# A minibinder on the helical face of a BlaI/MecI/CopY regulator

The binder covers a mostly helical surface in the C-terminal half of its target, a BlaI/MecI/CopY family transcriptional regulator from Leyella lascolaii. Leucine and phenylalanine side chains make much of this surface oily, with lysines and glutamates scattered around them. The binder is a 63-residue miniprotein with three helices. All structures and binding outcomes here come from computation, not measurement.

Target sequence: MDKNRKMTQHEKQIMGLLWSMEKQKATINELLSVFPDPKPAYTTLATFLRIMTQKGFVKYEKNKGMKNFVFYPSISKSEYLKLETNEMKNTFFGGSFKSLVSFFVKNENLNDDELQELIRLINSK

Starting binder, our initial running best: MSFSSSSGSSSLSSIFRKLLRAVEREMRENEDDPEIVEFYDLLMIADNPEDIRDVFKELFKDD

Backbone model:
């Protein structure tokens, strides 16, 4: 992933909407139909999608039998979460994140069931 | 041989909520630290059990 192309808040919102859609792809009008109020103008959303395409966050394909395009994420939500969590874990090792994880363990107290569930997860592939 | 019914157990969602609270507290205590804000935003994207499971696996994976 190109680190110089971090997503802005609006780009994260658009990606989140695309990932939540049943086919994970949408025309601009379909994306507008699921946008929370206040909805962006059609031309504003089109501009965001063009920039996100240039940045490599989305791709597009011809809408079958139609003259418009469908947009879809270039990376799955699962792969995005995996890559970003790994990057943030590595970034925080020299910062406050290691202290935060230690603080979490000491101050949020996992009960026995929670601890065993976490251990089962960490040991599974 | 004896067998017990499965119990309702604490879920990764409970642990995840505790993590979110810890990160949110750290964010407030370090006002506008962009790395903490980015981590909070990432955690908020994980909104279903499978995403939560994937985040925890990456957080605690040995290097």
């Amino acid at each position: 992933m190109d680190k110089n192309r971090k997503m802005t808040q609006h780009e994260k919102q658009i990606m989140g909407l695309l990932w939540s859609m049943e086919k994970q792809k949408a025309t601009i009008n379909e994306l507008l139909s699921v946008f929370p109020d206040p909805k962006p103008a059609y031309t504003t959303l089109a501009t965001f999608l063009r920039i996100m395409t240039q940045k490599g966050f989305v791709k597009y394909e011809k809408n079958k039998g139609m003259k418009n395009f469908v947009f879809y994420p270039s990376i799955s939500k699962s792969e995005y979460l995996k890559l970003e969590t790994n990057e943030m874990k590595n970034t925080f090792f020299g910062g406050s994140f290691k202290s935060l994880v230690s603080f979490f363990v000491k101050n949020e107290n996992l009960n026995d069931d929670e601890l065993q569930e976490l251990i089962r997860l960490i040991n599974s592939k | 041989m004896s067998f017990s019914s499965s119990s309702g157990s604490s879920s990764l969602s409970s642990i995840f909520r505790k993590l979110l609270r810890a990160v949110e507290r750290e964010m407030r205590e370090n006002e506008d630290d962009p790395e903490i804000v980015e981590f909070y935003d990432l955690l908020m994207i994980a909104d279903n059990p499978e995403d939560i499971r994937d985040v925890f696996k990456e957080l605690f994976k040995d290097d």

## 1. G8R

With G8R, the design is predicted to bind about as well as the start. Neither glycine nor arginine at this position in binder helix 1 makes a lasting contact with the target, so the new charge has no partner. The mutation is not kept.

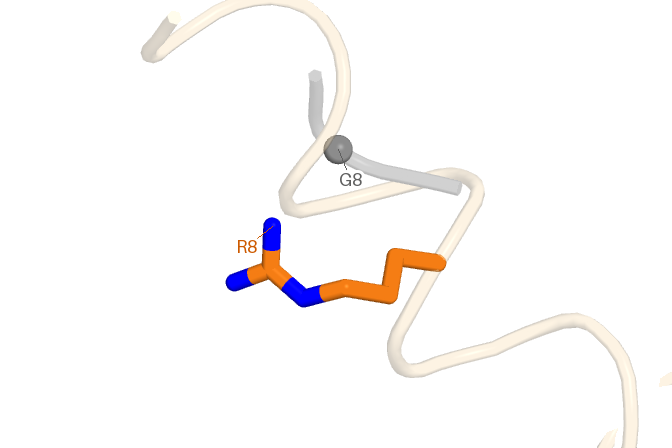
G8R, with the old binder overlaid on the new pose, the old side chain gray and the new one orange; target residues, blue in close-ups, are too distant to appear. These views use one predicted model apiece and draw its polar contacts as dashes; the discussion ignores those that don't recur across predictions.

## 2. D63N

D63N leaves predicted binding essentially unchanged. The binder's terminal Asp63 forms a salt bridge with target Lys89, whereas neutral asparagine hydrogen-bonds to both Lys89 and Asn90. The two arrangements seem comparable, and Asp63 stays.

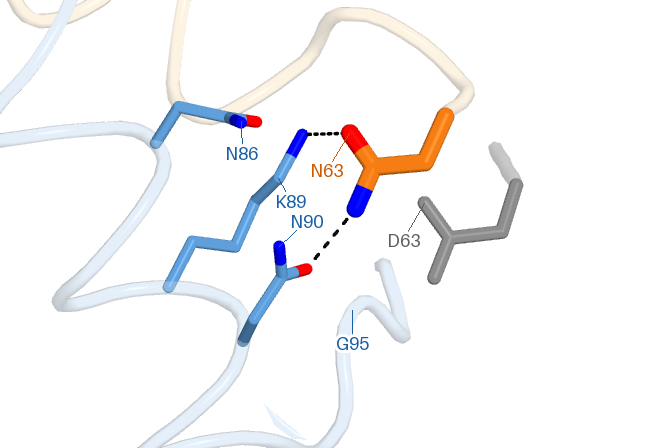
D63N with target Asn86, Lys89, Asn90 and Gly95.

## 3. S14N

The S14N design is predicted to bind much like the running best. Ser14, in binder helix 1, hydrogen-bonds to target Glu114, which asparagine only grazes. That bond appears to contribute little, perhaps because water competes for it. The running best stands.

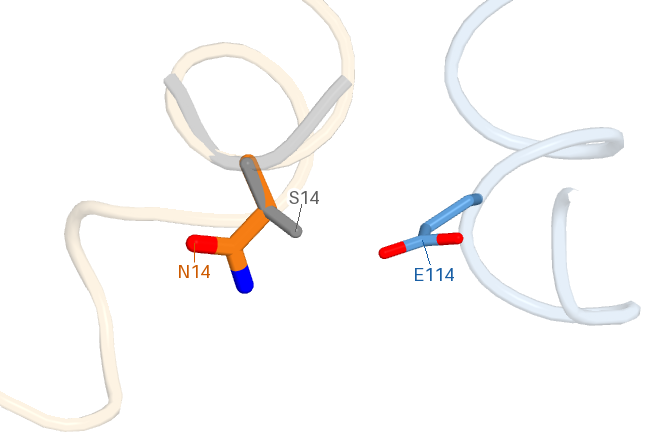
S14N beside target Glu114.

## 4. F39A

F39A is predicted to bind worse. Phe39, in binder helix 2, lies against target Met88 and Phe92, but alanine reaches only Met88. Although contacts along binder helix 1 also rearrange, the likely cost is removing a large ring from a hydrophobic patch. Phe39 is retained.

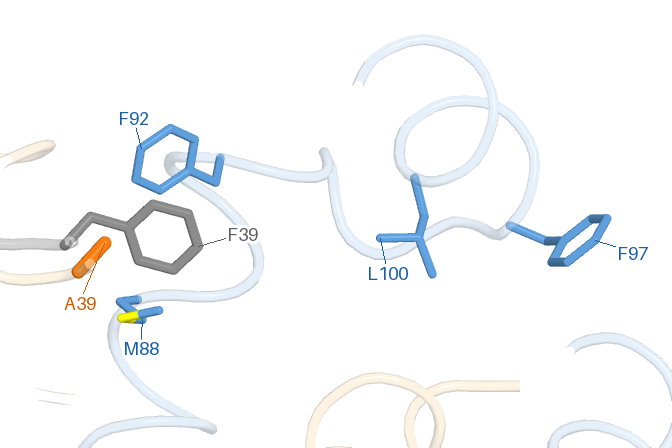
F39A with target Met88, Phe92, Phe97 and Leu100.

## 5. F56L

The design carrying F56L is predicted to bind better. Phe56, in binder helix 3, rests against target Leu118 and Leu121, while leucine merely brushes Leu121. Next door, binder Lys57 gains a hydrogen bond to the backbone of target Ser124 and a contact with Lys125. A smaller side chain may let the target's C-terminal end settle against the binder. This design becomes the running best.

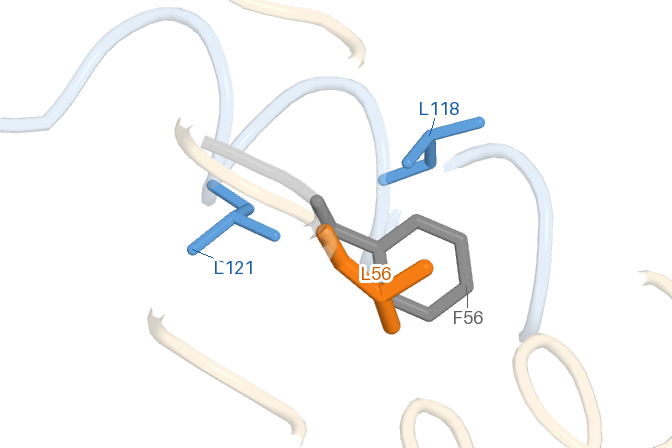
F56L with target Leu118 and Leu121.

## 6. L12Y/A46L/D54Y

Together, L12Y/A46L/D54Y are predicted to bind far worse than the running best. In binder helix 1, position 12 switches its contact from target Glu117 to Leu121. Loop position 46 goes from skimming target Leu81 to resting on it. In binder helix 3, Tyr54 keeps contact with target Lys82 and adds Leu81, but lacks the aspartate's hydrogen bond to Ser78. Binder Lys57 also loses a hydrogen bond to target Ser124.

Three larger side chains may crowd the interface, though their effects cannot be separated here. None is kept.

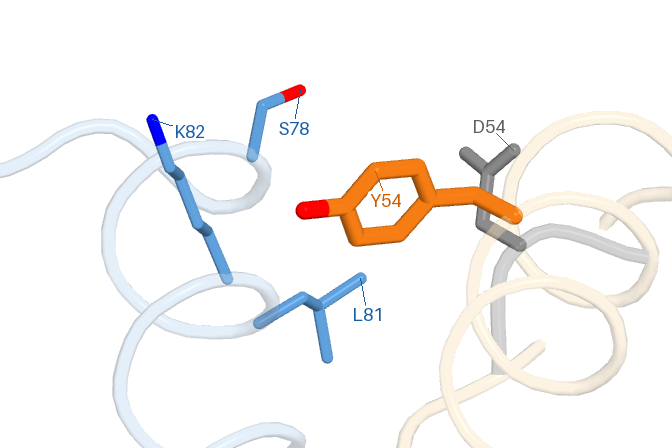
D54Y with target Ser78, Leu81 and Lys82.

## 7. S11T/E35Q/D54I

S11T/E35Q/D54I gives a design that is predicted to bind better. In binder helix 1, threonine keeps the serine's contact with target Glu117 and adds Glu114. In binder helix 2, Glu35 rests on target Phe92, whereas glutamine only skims Thr91 and Phe92. Ile54 gives up the hydrogen bond to target Ser78 and nestles against Ser78, Leu81 and Lys82.

Isoleucine plausibly suits a site formed partly by a leucine and a lysine's hydrocarbon stem, but no single mutation can claim the gain. All three enter the running best.

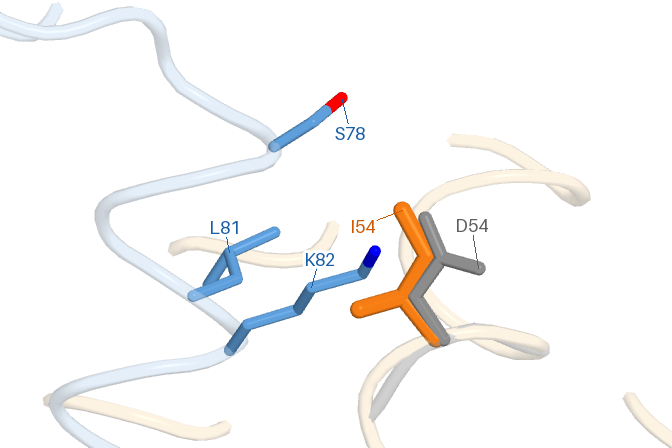
D54I with target Ser78, Leu81 and Lys82.

## 8. G8R

On this updated background, G8R makes no appreciable difference to predicted binding. Binder Gly8 grazes target Glu117. Arginine makes fuller contact there, but also brings its positive charge near target Arg120, and the two effects may cancel. Gly8 remains.

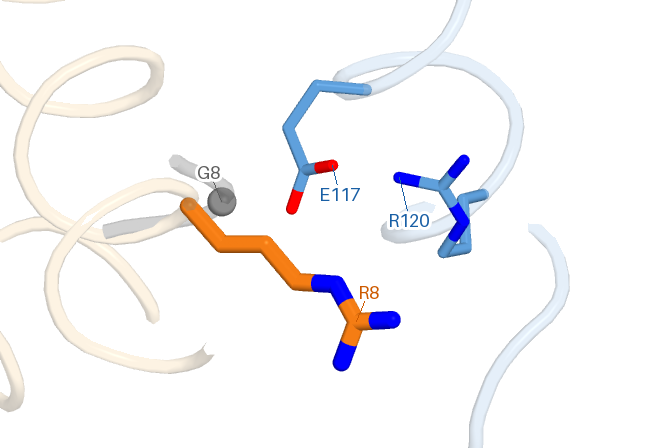
G8R with target Glu117 and Arg120.

## 9. L19M/R25K/D41V

The L19M/R25K/D41V design is predicted to bind worse. In binder helix 1, methionine meets target Phe104 as Leu19 does, while Lys25 loses the arginine's faint contacts with target Asn107 and Glu108. In binder helix 2, aspartate and valine alike only graze target Gln9. These small differences do not clearly explain the decline, and the set is dropped.

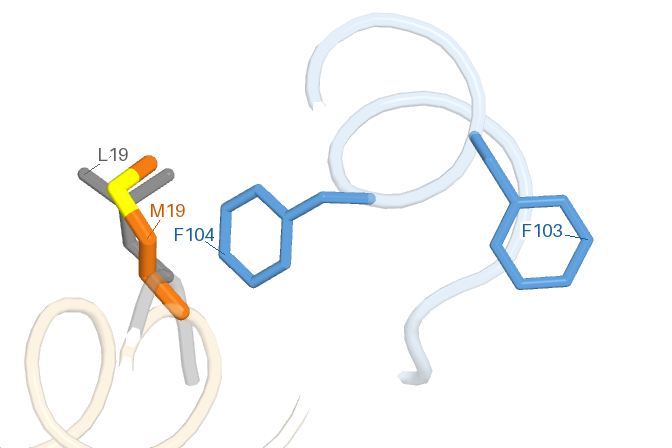
L19M with target Phe103 and Phe104.

## 10. E58D

E58D is predicted to bind worse than the running best. Glu58, in binder helix 3, lies along target Lys82, Thr85 and Asn86. Aspartate keeps the Thr85 contact and a backbone hydrogen bond to target Lys89, but no longer reaches Lys82 or Asn86. Since the charge is the same, length probably makes the difference. Glu58 stays.

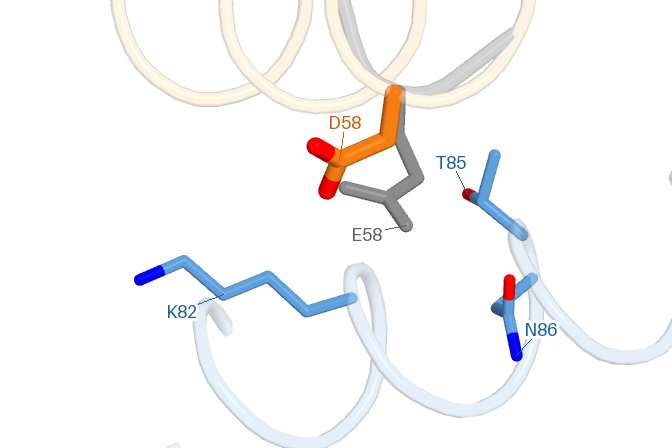
E58D with target Lys82, Thr85 and Asn86.

## 11. L12Q/K57G/L59M

With L12Q/K57G/L59M, the binder is predicted to bind far worse. Position 12 loses its contact with target Glu117. Binder Lys57 lies against target Leu121 and hydrogen-bonds to Ser124 and Lys125, and glycine keeps none of this. Met59, in binder helix 3, extends beyond the leucine's partner, target Thr85, to Phe97 and Val101.

The binder also sits differently, with Thr11 and Arg21 losing contacts. Removing the lysine is a plausible cause, and glycine can destabilize a helix, but the mutations are not separated. The running best is unchanged.

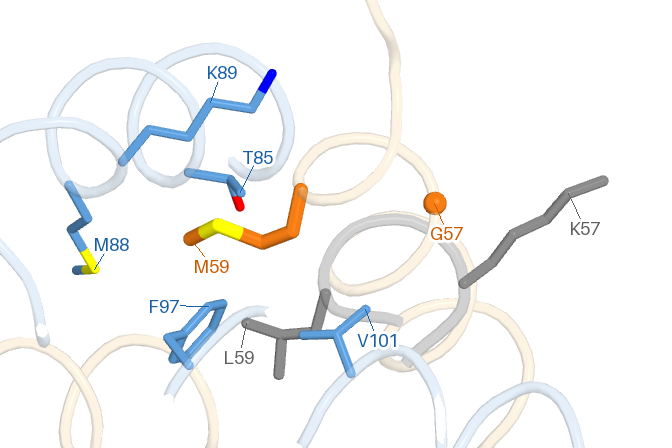
L59M and K57G with target Thr85, Met88, Lys89, Phe97 and Val101, the old binder overlaid on the new pose.

## 12. R25K/K57R/L59K

R25K/K57R/L59K is predicted to bind far worse. Position 25 shifts its light contacts from target Asn107 and Glu108 to Lys106 and Asn107. Arg57 retains only a hydrogen bond to the backbone of target Ser124. Lys59 leaves target Thr85 and hydrogen-bonds to the backbone of Asn90. Binder Asp47 also loses its salt bridge with target Lys77.

A charge replacing the nonpolar Leu59 may be costly, as may the reduced contacts at position 57. None of these mutations carries forward.

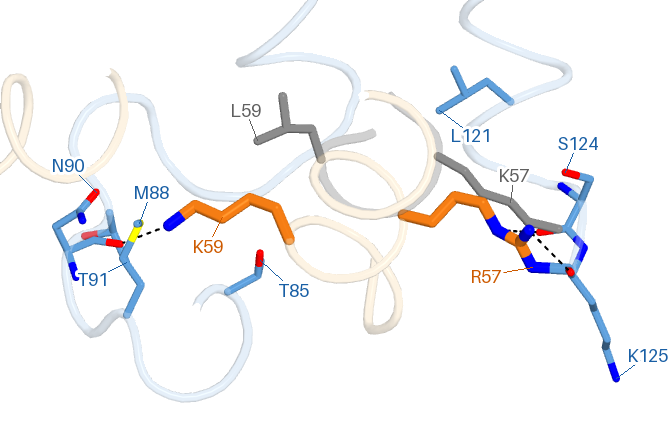
K57R and L59K with target Thr85, Met88, Asn90, Thr91, Leu121, Ser124 and Lys125.

## 13. V23I

For V23I, predicted binding stays about level. Val23, in binder helix 1, touches target Phe103, and isoleucine reaches Phe92 as well. The site seems to accept an extra carbon without rewarding it, so Val23 remains.

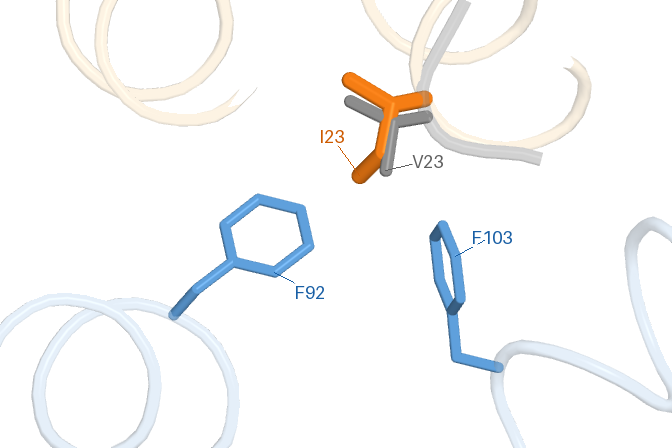
V23I with target Phe92 and Phe103.

## 14. V55Y

The V55Y design is predicted to bind far worse. Val55, in binder helix 3, sits against target Leu81. Tyrosine touches both Leu81 and Thr85, but binder Leu42 loses its contact with target Met88. The ring may be too bulky, disturbing the fit of the neighboring helix. Valine is retained.

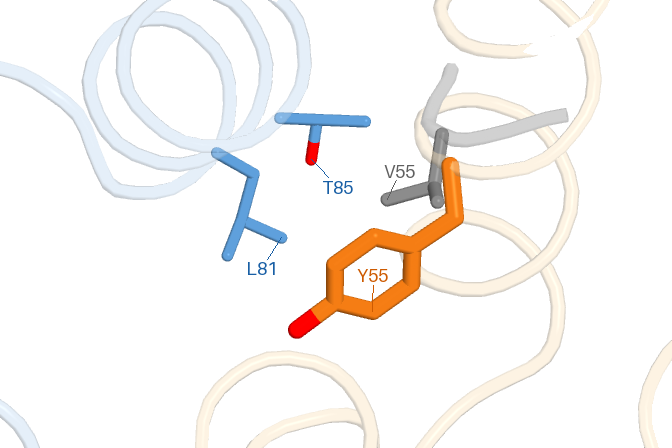
V55Y with target Leu81 and Thr85.

## 15. S14I

S14I is predicted to bind about as well as the running best. Isoleucine cannot make the serine's hydrogen bond to target Glu114 and only brushes that residue. As with S14N, the bond looks dispensable. Ser14 stays.

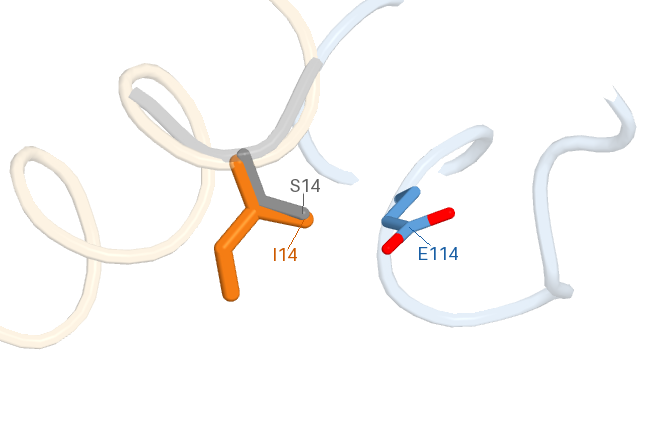
S14I beside target Glu114.

## 16. V23Y

With V23Y, the design is predicted to bind far worse. Tyrosine loses the valine's contact with target Phe103 and finds no stable replacement, while binder Phe39 parts from target Phe93. Given that isoleucine is tolerated, this site probably needs a compact aliphatic side chain. The mutation is discarded.

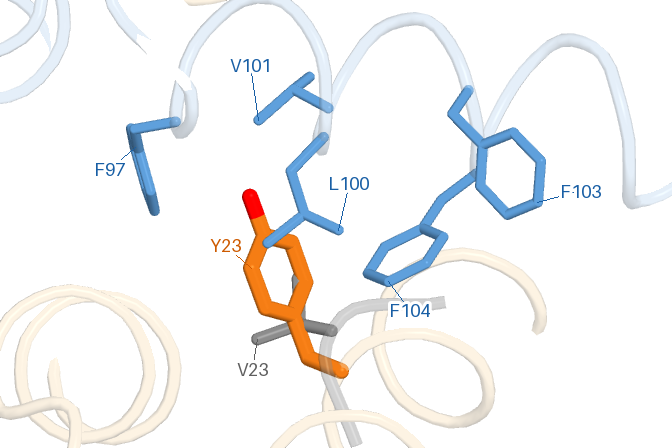
V23Y with target Phe97, Leu100, Val101, Phe103 and Phe104.

## 17. A46L

A46L alone is predicted to bind worse. In the binder's loop, leucine makes fuller contact with target Leu81 than alanine does, but binder Ile15 loses contact with target Phe104. The added bulk may nudge the whole binder. This mutation may therefore account for part of the decline in design 6, and Ala46 stays.

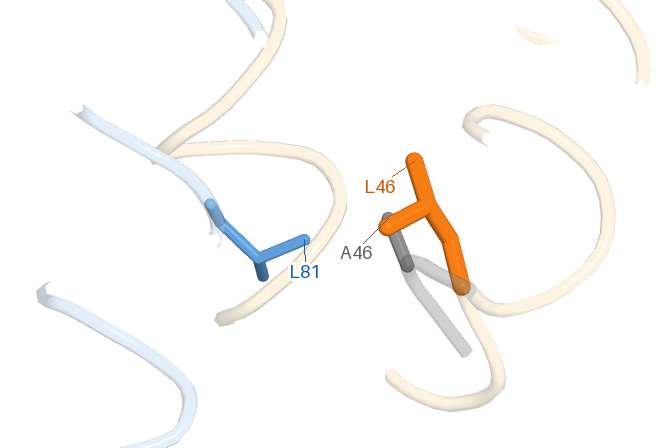
A46L beside target Leu81.

## The resulting binder

The best design overall is design 7, which carries S11T/E35Q/D54I/F56L. It is predicted to bind better than the start, and its interface is modelled with confidence.

Final binder: MSFSSSSGSSTLSSIFRKLLRAVEREMRENEDDPQIVEFYDLLMIADNPEDIRIVLKELFKDD

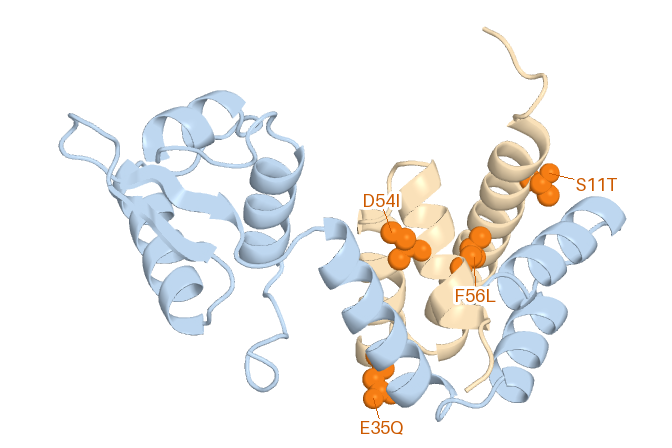
The final complex, with the target pale blue, the binder pale orange and the side chains that differ from the start as orange spheres.

## What this target wants

The predictions favor hydrophobic side chains sized to their sites. Binder Phe39 supplies a large ring against target Met88, Phe92 and Phe93. Compact aliphatic residues suit binder position 23, against target Phe103, and position 55, against Leu81. Leucine is preferred to phenylalanine at binder position 56, and alanine to leucine at 46. Binder Ile54 and Leu59 cover the target helix around Leu81 and Thr85, though neither is tested alone. Binder Ile15, Leu19, Leu42 and Phe60 add further nonpolar contacts.

Among polar residues, the predictions favor the reach of binder Glu58 toward target Lys82 and Asn86. They also support keeping binder Lys57 at the target's C-terminal end, though it changes only in combinations. Untested salt bridges join binder Lys18, Arg21, Asp47 and Asp51 to target Glu114, Glu108 and Lys77. Binder positions 8, 14 and 63 tolerate the substitutions tried.

The modelled outcomes argue against tyrosine at binder positions 23 and 55, shrinking Phe39 to alanine, shortening Glu58 and, less certainly, placing a charge at 59. Throughout, a side chain that touches more of the target does not necessarily improve predicted binding.